Client: What is the target, and where is its site?

Consultant: It is uL23m, a protein of the large mitochondrial ribosomal subunit, from Oomycota. The site spans helices, strands and loops.

Client: Here is the target: MVWNRLKFPNMAITFMGKNARTRLRDNQYVFRVEPNYTKHEIKEYLTKVYNLPVVKVNTMNYEGKFKRAFRGKYVYKEKDFKKAIVTVKE

And the starting nanobody: QVKLEESGGGLVQAGGSLRLSCAASGRTDSLFEMGWFRQTPGKERELVAAIVLVFGVTHYADSVKGRFTISRDNAKSTVYLQMNSLKPEDTAVYYCAAIDRSLRIDYWGPGTQVTVSS

Predicted complex (target, then binder):
């Protein structure tokens, strides 16, 4: 059963927490979203749906990597994604 | 790979209080949000209260605002529901639920009965 508490369109979003490869302040956290969402939509979604006290959102687009499956028998491309660095009130 | 277990349910008089606990075990570092749902026979489960674990941000159903308080102890991977001023309408099976960091995978406890007599 999926935890569906939303009346708004569902944004495909994943909480990444503190990414070790990204230098983050104590009040910054990383999310992944689909590339077509703007930083303003991400801020609105996190604020309204999860009541997070978002101050700002910075975004970067990443191309998905090629991966191999079944001992290299199949090659597939992971989907592109947007990384969002979300700054919250302390 | 996350297991939830509720405790603290039971029978209570109207106007009384109960405190529910939900302990999470396993890959608890993968959890984003935990909360409480309740269900009466013949009805769909309804959200009662939720807390976003890292941020401590809470959400409540309108029917319980001001009476119920959700809290967490991240060190123990446990959430609590303090239920005050209980009404017969609060009688239900209360389920602990959690959602992982992908916001797509949920986990559910077996449920605990809360019965409020008039």
């Amino acid at each position: 059963m999926v935890w569906n508490r939303l009346k708004f369109p569902n944004m495909a979003i994943t909480f990444m927490g503190k990414n070790a490869r990204t230098r983050l302040r104590d009040n910054q956290y990383v999310f992944r979203v689909e590339p077509n969402y703007t930083k303003h939509e991400i801020k609105e979604y996190l604020t309204k749906v999860y009541n997070l006290p978002v101050v700002k959102v910075n975004t970067m687009n990443y191309e998905g990597k090629f991966k191999r499956a079944f001992r290299g028998k199949y090659v597939y491309k992971e989907k592109d994604f947007k990384k969002a660095i979300v700054t919250v009130k302390e | 790979q996350v297991k939830l277990e509720e405790s603290g349910g039971g029978l209570v008089q109207a106007g009384g209080s109960l405190r529910l606990s939900c302990a999470a075990s396993g890959r608890t570092d993968s959890l984003f949000e935990m909360g409480w749902f309740r269900q009466t026979p013949g009805k769909e489960r309804e959200l009662v209260a939720a807390i976003v674990l890292v941020f401590g941000v809470t959400h409540y159903a309108d029917s319980v605002k001001g009476r119920f308080t959700i809290s967490r102890d991240n060190a123990k991977s446990t959430v609590y529901l303090q239920m005050n001023s209980l009404k017969p309408e609060d009688t239900a099976v209360y389920y602990c639920a959690a959602i992982d960091r992908s916001l797509r995978i949920d986990y559910w406890g077996p449920g605990t009965q809360v019965t409020v007599s008039s």

Consultant: None of these binders has been made or tested, so structures and binding effects alike are predictions. Numbering is sequential along each chain, not by an antibody scheme. Each mutant builds on the current lead, the best design so far.

Client: Do V52S and H59Q together make a weaker binder?

Consultant: Yes, it is predicted to be weaker. In CDR2, Val52 rests against target Leu52, while His59 grazes target Arg5 and Asn51. The mutant has no reliable pose. Serine may sacrifice hydrophobic contact, but neither replacement is isolated.

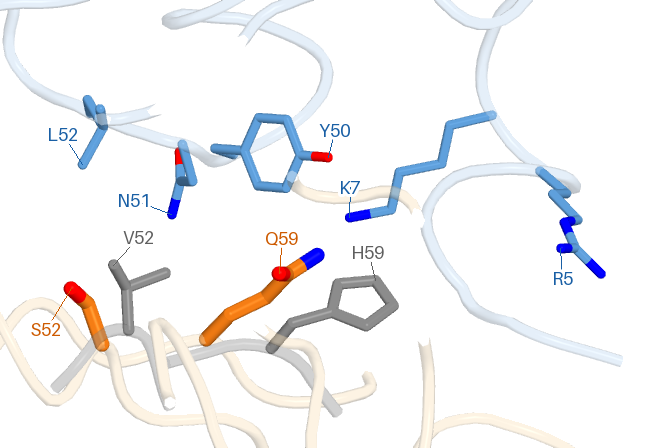
V52S and H59Q near target Arg5, Asn51 and Leu52, with old side chains gray, new ones orange and target residues blue. Each close-up shows one of several predicted models, with close polar atoms joined by dashes; the description keeps to bonds found in a majority of the models.

Client: Is V54L an upgrade over the current lead?

Consultant: No, a predicted downgrade. Val54 in CDR2 lies against target Phe15 and Tyr29, and the leucine version cannot be placed confidently. Both are hydrophobic, so valine's compact shape may matter.

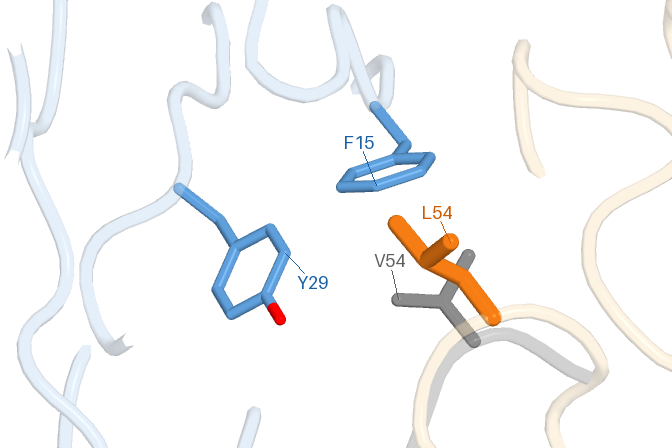
V54L beside target Phe15 and Tyr29.

Client: Does F55D improve recognition of the target?

Consultant: No, modelled recognition worsens. Phe55 in CDR2 nestles among target Phe15, Tyr29, Leu52 and Val88. Aspartate's contacts are uncertain, but burying a charge in that hydrophobic patch is probably costly.

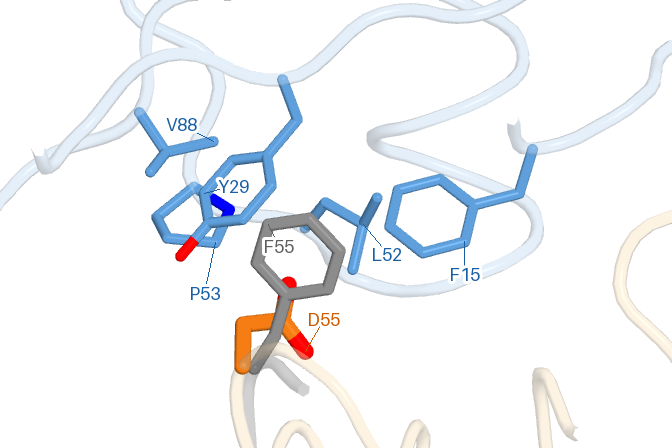
F55D overlaid on the earlier pose, with target Phe15, Tyr29, Leu52 and Val88.

Client: If E33M and R101Y were the only differences, would binding stay the same?

Consultant: No, it is expected to decrease. Glu33 in CDR1 forms a salt bridge with target Arg5 and touches Trp3 and Tyr50. Arg101 in CDR3 lies against target Phe15, their backbones hydrogen-bonded. No dependable pose emerges; methionine cannot keep the salt bridge, though either replacement could be responsible.

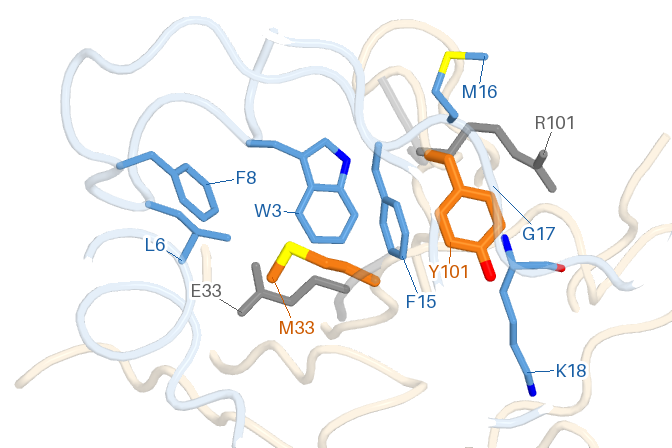
E33M and R101Y with target Trp3, Leu6 and Phe15.

Client: Is F55Y neutral for binding?

Consultant: No, it is predicted to be detrimental. Tyrosine adds a hydroxyl to the ring facing target Phe15, Tyr29, Leu52 and Val88. Its placement is unresolved, but that polar group may lack room or a partner.

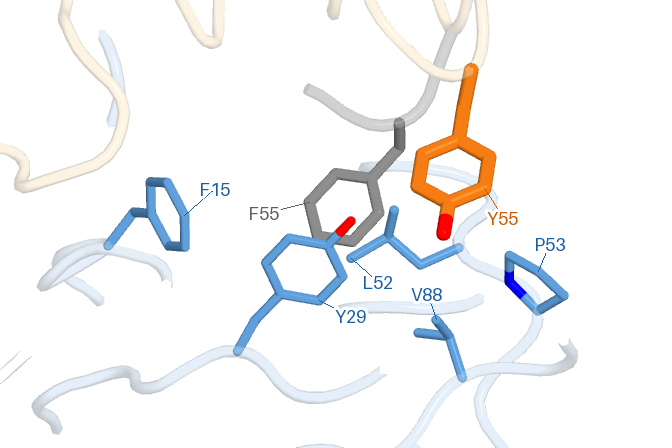
F55Y among target Phe15, Tyr29, Leu52 and Val88.

Client: A98G with L103P: good idea or bad?

Consultant: Bad; computed binding drops. In CDR3, Ala98 only brushes target Trp3, whereas Leu103 presses against target Ile13 and Tyr50. The new contacts are unclear. Glycine loosens a backbone and proline restricts it, so either might reshape the loop.

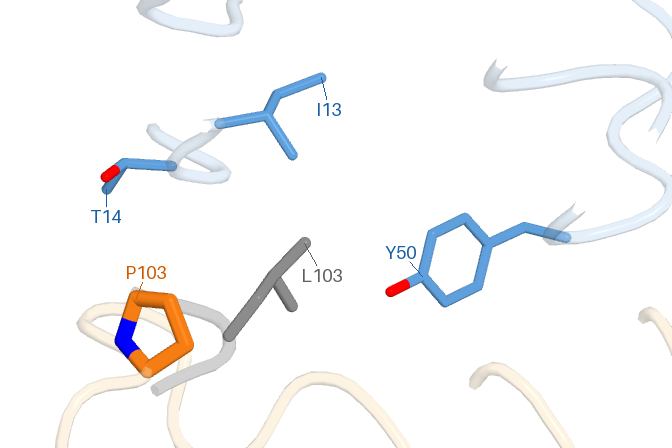
L103P overlaid on the earlier pose, with target Ile13, Thr14 and Tyr50.

Client: Do F32P and S102R weaken the binder?

Consultant: Yes, in the prediction. Phe32 in CDR1 joins an aromatic cluster of target Phe15, Phe31 and Tyr50, while Ser102 in CDR3 skims target Ile13 and Thr14. Losing the ring is a plausible cause, though the paired change and an uncertain pose leave that open.

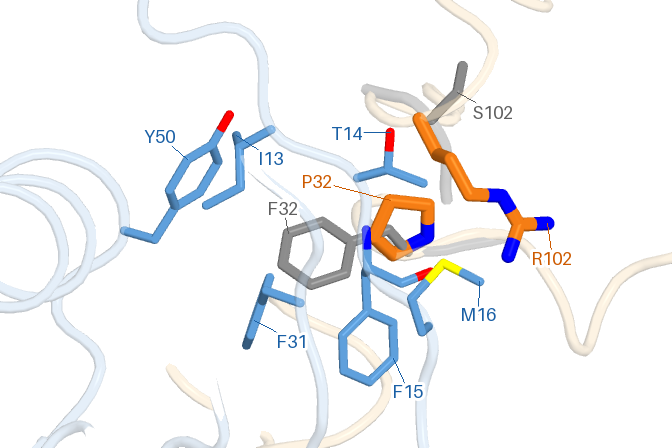
F32P and S102R overlaid on the earlier pose, with target Ile13, Phe15, Phe31 and Tyr50.

Client: Is F55L an upgrade?

Consultant: No, a modelled downgrade, so the starting design remains the current lead. Leucine gives no convincing arrangement against the patch around target Phe15 and Leu52. Hydrophobicity alone seems insufficient without phenylalanine's broad, flat ring.

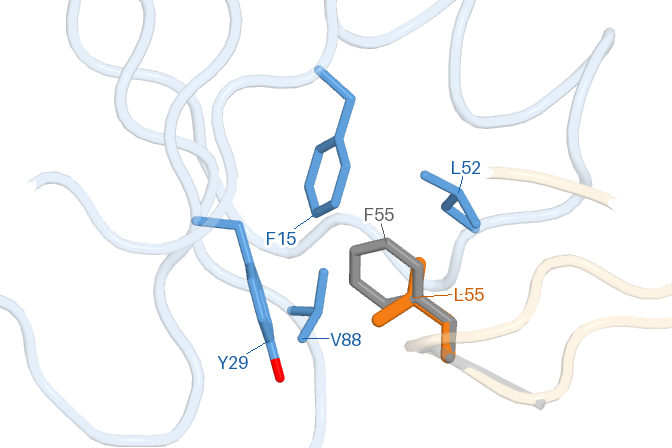
F55L overlaid on the earlier pose, with target Phe15, Tyr29, Leu52 and Val88.

Client: Does R101N improve recognition?

Consultant: Yes, predicted recognition improves, and this becomes the current lead. Asparagine keeps both the backbone hydrogen bond and the packing with target Phe15. It is shorter and uncharged, but the unchanged contacts do not explain the gain.

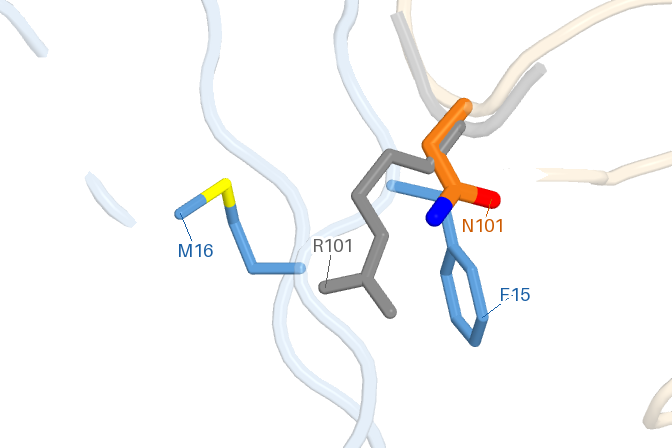
R101N beside target Phe15 and Met16.

Client: With only I99Y and N101Y changed, would binding stay the same?

Consultant: No, it is expected to fall sharply. In CDR3, Ile99 meets target Trp3 and Asn101 pairs with target Phe15. The mutant cannot be positioned reliably. The bulky rings may crowd the interface, but their effects are inseparable here.

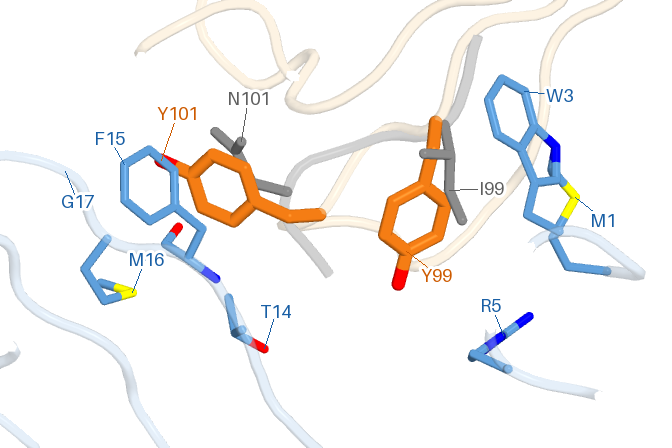
I99Y and N101Y overlaid on the earlier pose, with target Trp3, Arg5 and Phe15.

Client: Is F32Y a neutral change?

Consultant: No, it is strongly detrimental in the prediction. Binder Phe32 fits against target Phe15, Phe31 and Tyr50, and tyrosine leaves no trustworthy pose. The cluster apparently has little tolerance for an added hydroxyl.

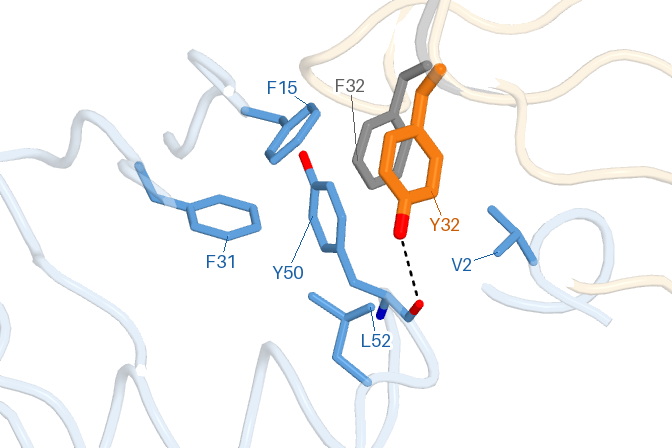
F32Y among target Phe15, Phe31 and Tyr50.

Client: F55L plus S102I: good or bad for binding?

Consultant: Bad; modelled binding drops steeply. The binder loses its ring against target Phe15, Tyr29, Phe31, Leu52 and Val88, and adds bulk near target Ile13 and Thr14. The resulting geometry is uncertain. F55L is unfavorable alone, but isoleucine's share is unknown.

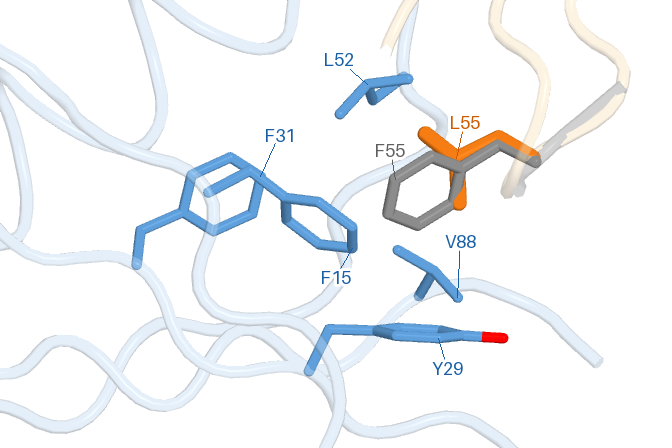
F55L overlaid on the earlier pose, with target Phe15, Tyr29, Phe31 and Leu52.

Client: Does A97L make a weaker binder?

Consultant: Yes, much weaker by prediction. Ala97, at the base of CDR3, touches target Trp3. Leucine's contacts cannot be assigned, but it may be too large for that space.

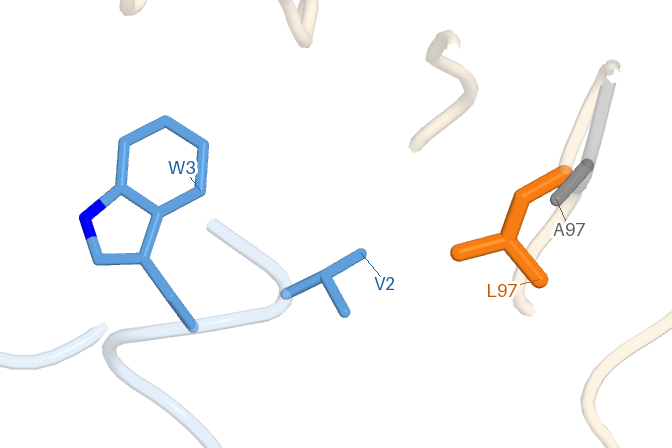
A97L near target Val2 and Trp3.

Client: Is H59Q with L103M an upgrade?

Consultant: Yes, a predicted upgrade, and both join R101N in the current lead. Where binder His59 only grazes target Asn51, Gln59 packs against it and hydrogen-bonds to target Arg5 and the Val49 backbone. Binder Met103 retains leucine's contacts with target Ile13 and Tyr50, though its backbone hydrogen bond to Arg5 disappears. Glutamine's bonds may help, but H59Q also appears in the weaker V52S mutant, and neither replacement earns sole credit.

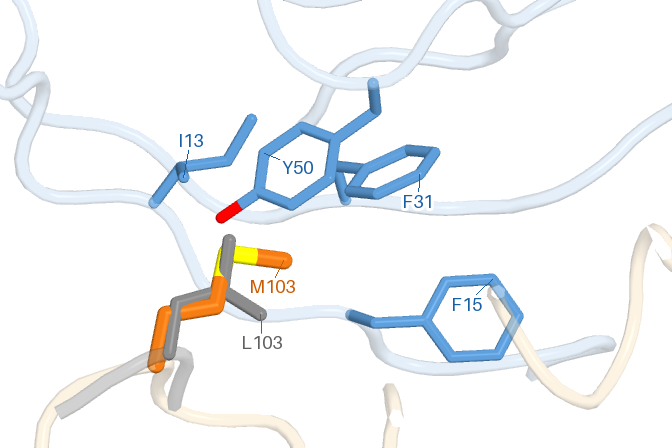
L103M among target Ile13, Phe15, Phe31 and Tyr50.

Client: Do M34F and S102Y improve recognition?

Consultant: No, computed recognition worsens. Position 34 in CDR1 hardly reaches target Trp3 with either side chain. Binder Tyr102 settles against target Thr14, which serine only skims, and binder Phe55 gains contact with target Phe31. These added contacts do not explain the decline.

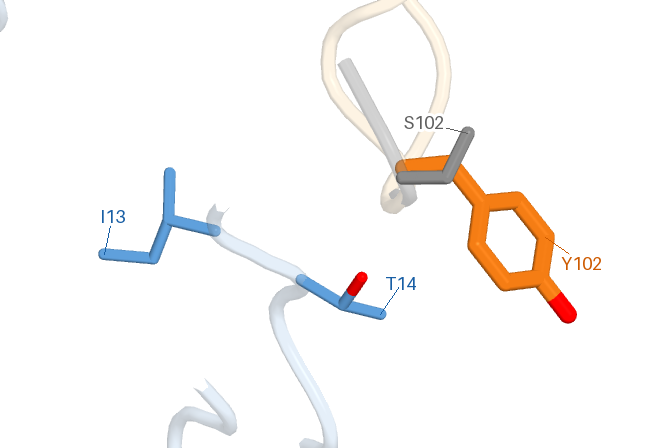
S102Y beside target Ile13 and Thr14.

Client: If I99M and D106W were the only differences, would binding hold steady?

Consultant: No, it is predicted to increase, and both enter the current lead. In CDR3, position 99 switches from target Trp3 to Tyr50, and position 106 from target Val2 to Leu6. Framework Phe37 also trades target Trp3 for Leu6, binder Ala97 loses Trp3, and binder Met103 gains target Thr14 and Phe15. Tryptophan plausibly suits a leucine neighbor better than charged aspartate would, but the gain belongs to the pair.

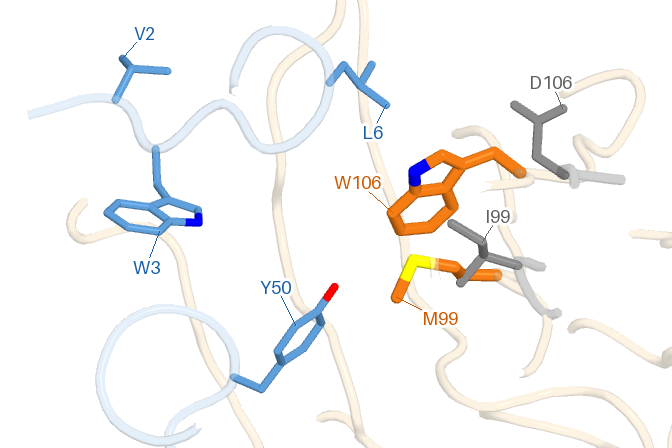
I99M and D106W with target Val2, Trp3, Leu6 and Tyr50.

Client: Is M103I neutral for binding?

Consultant: No, it is predicted to be highly detrimental. Binder Met103 reaches across target Ile13, Thr14, Phe15, Phe31 and Tyr50, while isoleucine yields no credible pose. Branching next to the backbone probably prevents the fit that flexible methionine achieves.

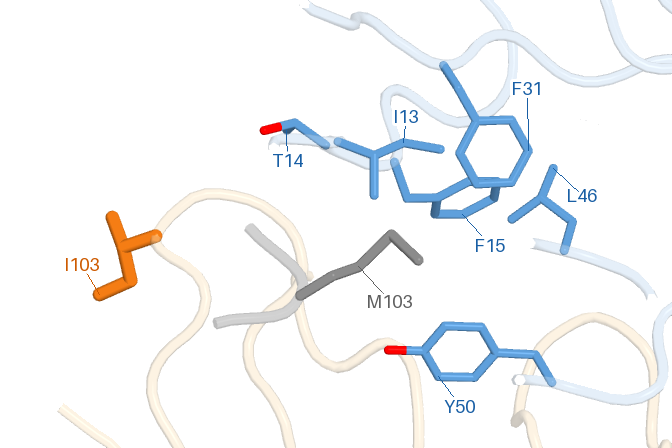
M103I overlaid on the earlier pose, with target Ile13, Phe15, Phe31 and Tyr50.

Client: Which design is best overall?

Consultant: The one carrying H59Q, I99M, R101N, L103M and D106W. Its predicted binding is far better than the starting design's, with moderate confidence in the modelled interface.

Its sequence is: QVKLEESGGGLVQAGGSLRLSCAASGRTDSLFEMGWFRQTPGKERELVAAIVLVFGVTQYADSVKGRFTISRDNAKSTVYLQMNSLKPEDTAVYYCAAMDNSMRIWYWGPGTQVTVSS

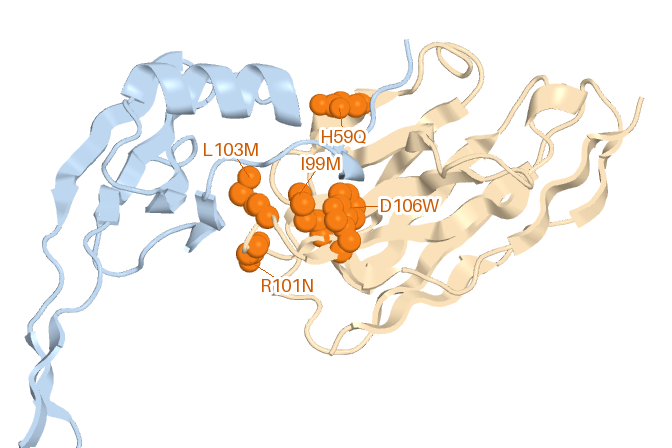
The final complex, with the target pale blue, the binder pale orange and side chains that differ from the start as orange spheres.

Client: What does this target want from a binder?

Consultant: The predictions favor closely fitted hydrophobic side chains over target Phe15, Tyr29, Phe31, Tyr50 and Leu52. On the binder, that means phenylalanine at 32 and 55, compact valine at 54 and flexible methionine at 103, with Val52 and Val57 alongside. Met99 and Trp106 are favored as a pair, the tryptophan joining framework Phe37 and Trp108 around target Leu6.

Polar contacts complete the modelled interface. Binder Asn101 pairs backbones with target Phe15, binder Glu33 and Gln59 engage target Arg5, and framework Glu44 forms a salt bridge with target Lys7.

The predictions disfavor tyrosine at binder positions 32 and 55, aspartate or leucine at 55, leucine at 54 or 97, and isoleucine at 103. Prolines at 32 and 103, tyrosine at 101 and bulky residues at 102 are suspect too, though they appear only in pairs. Even conservative replacements can cost predicted binding on this surface.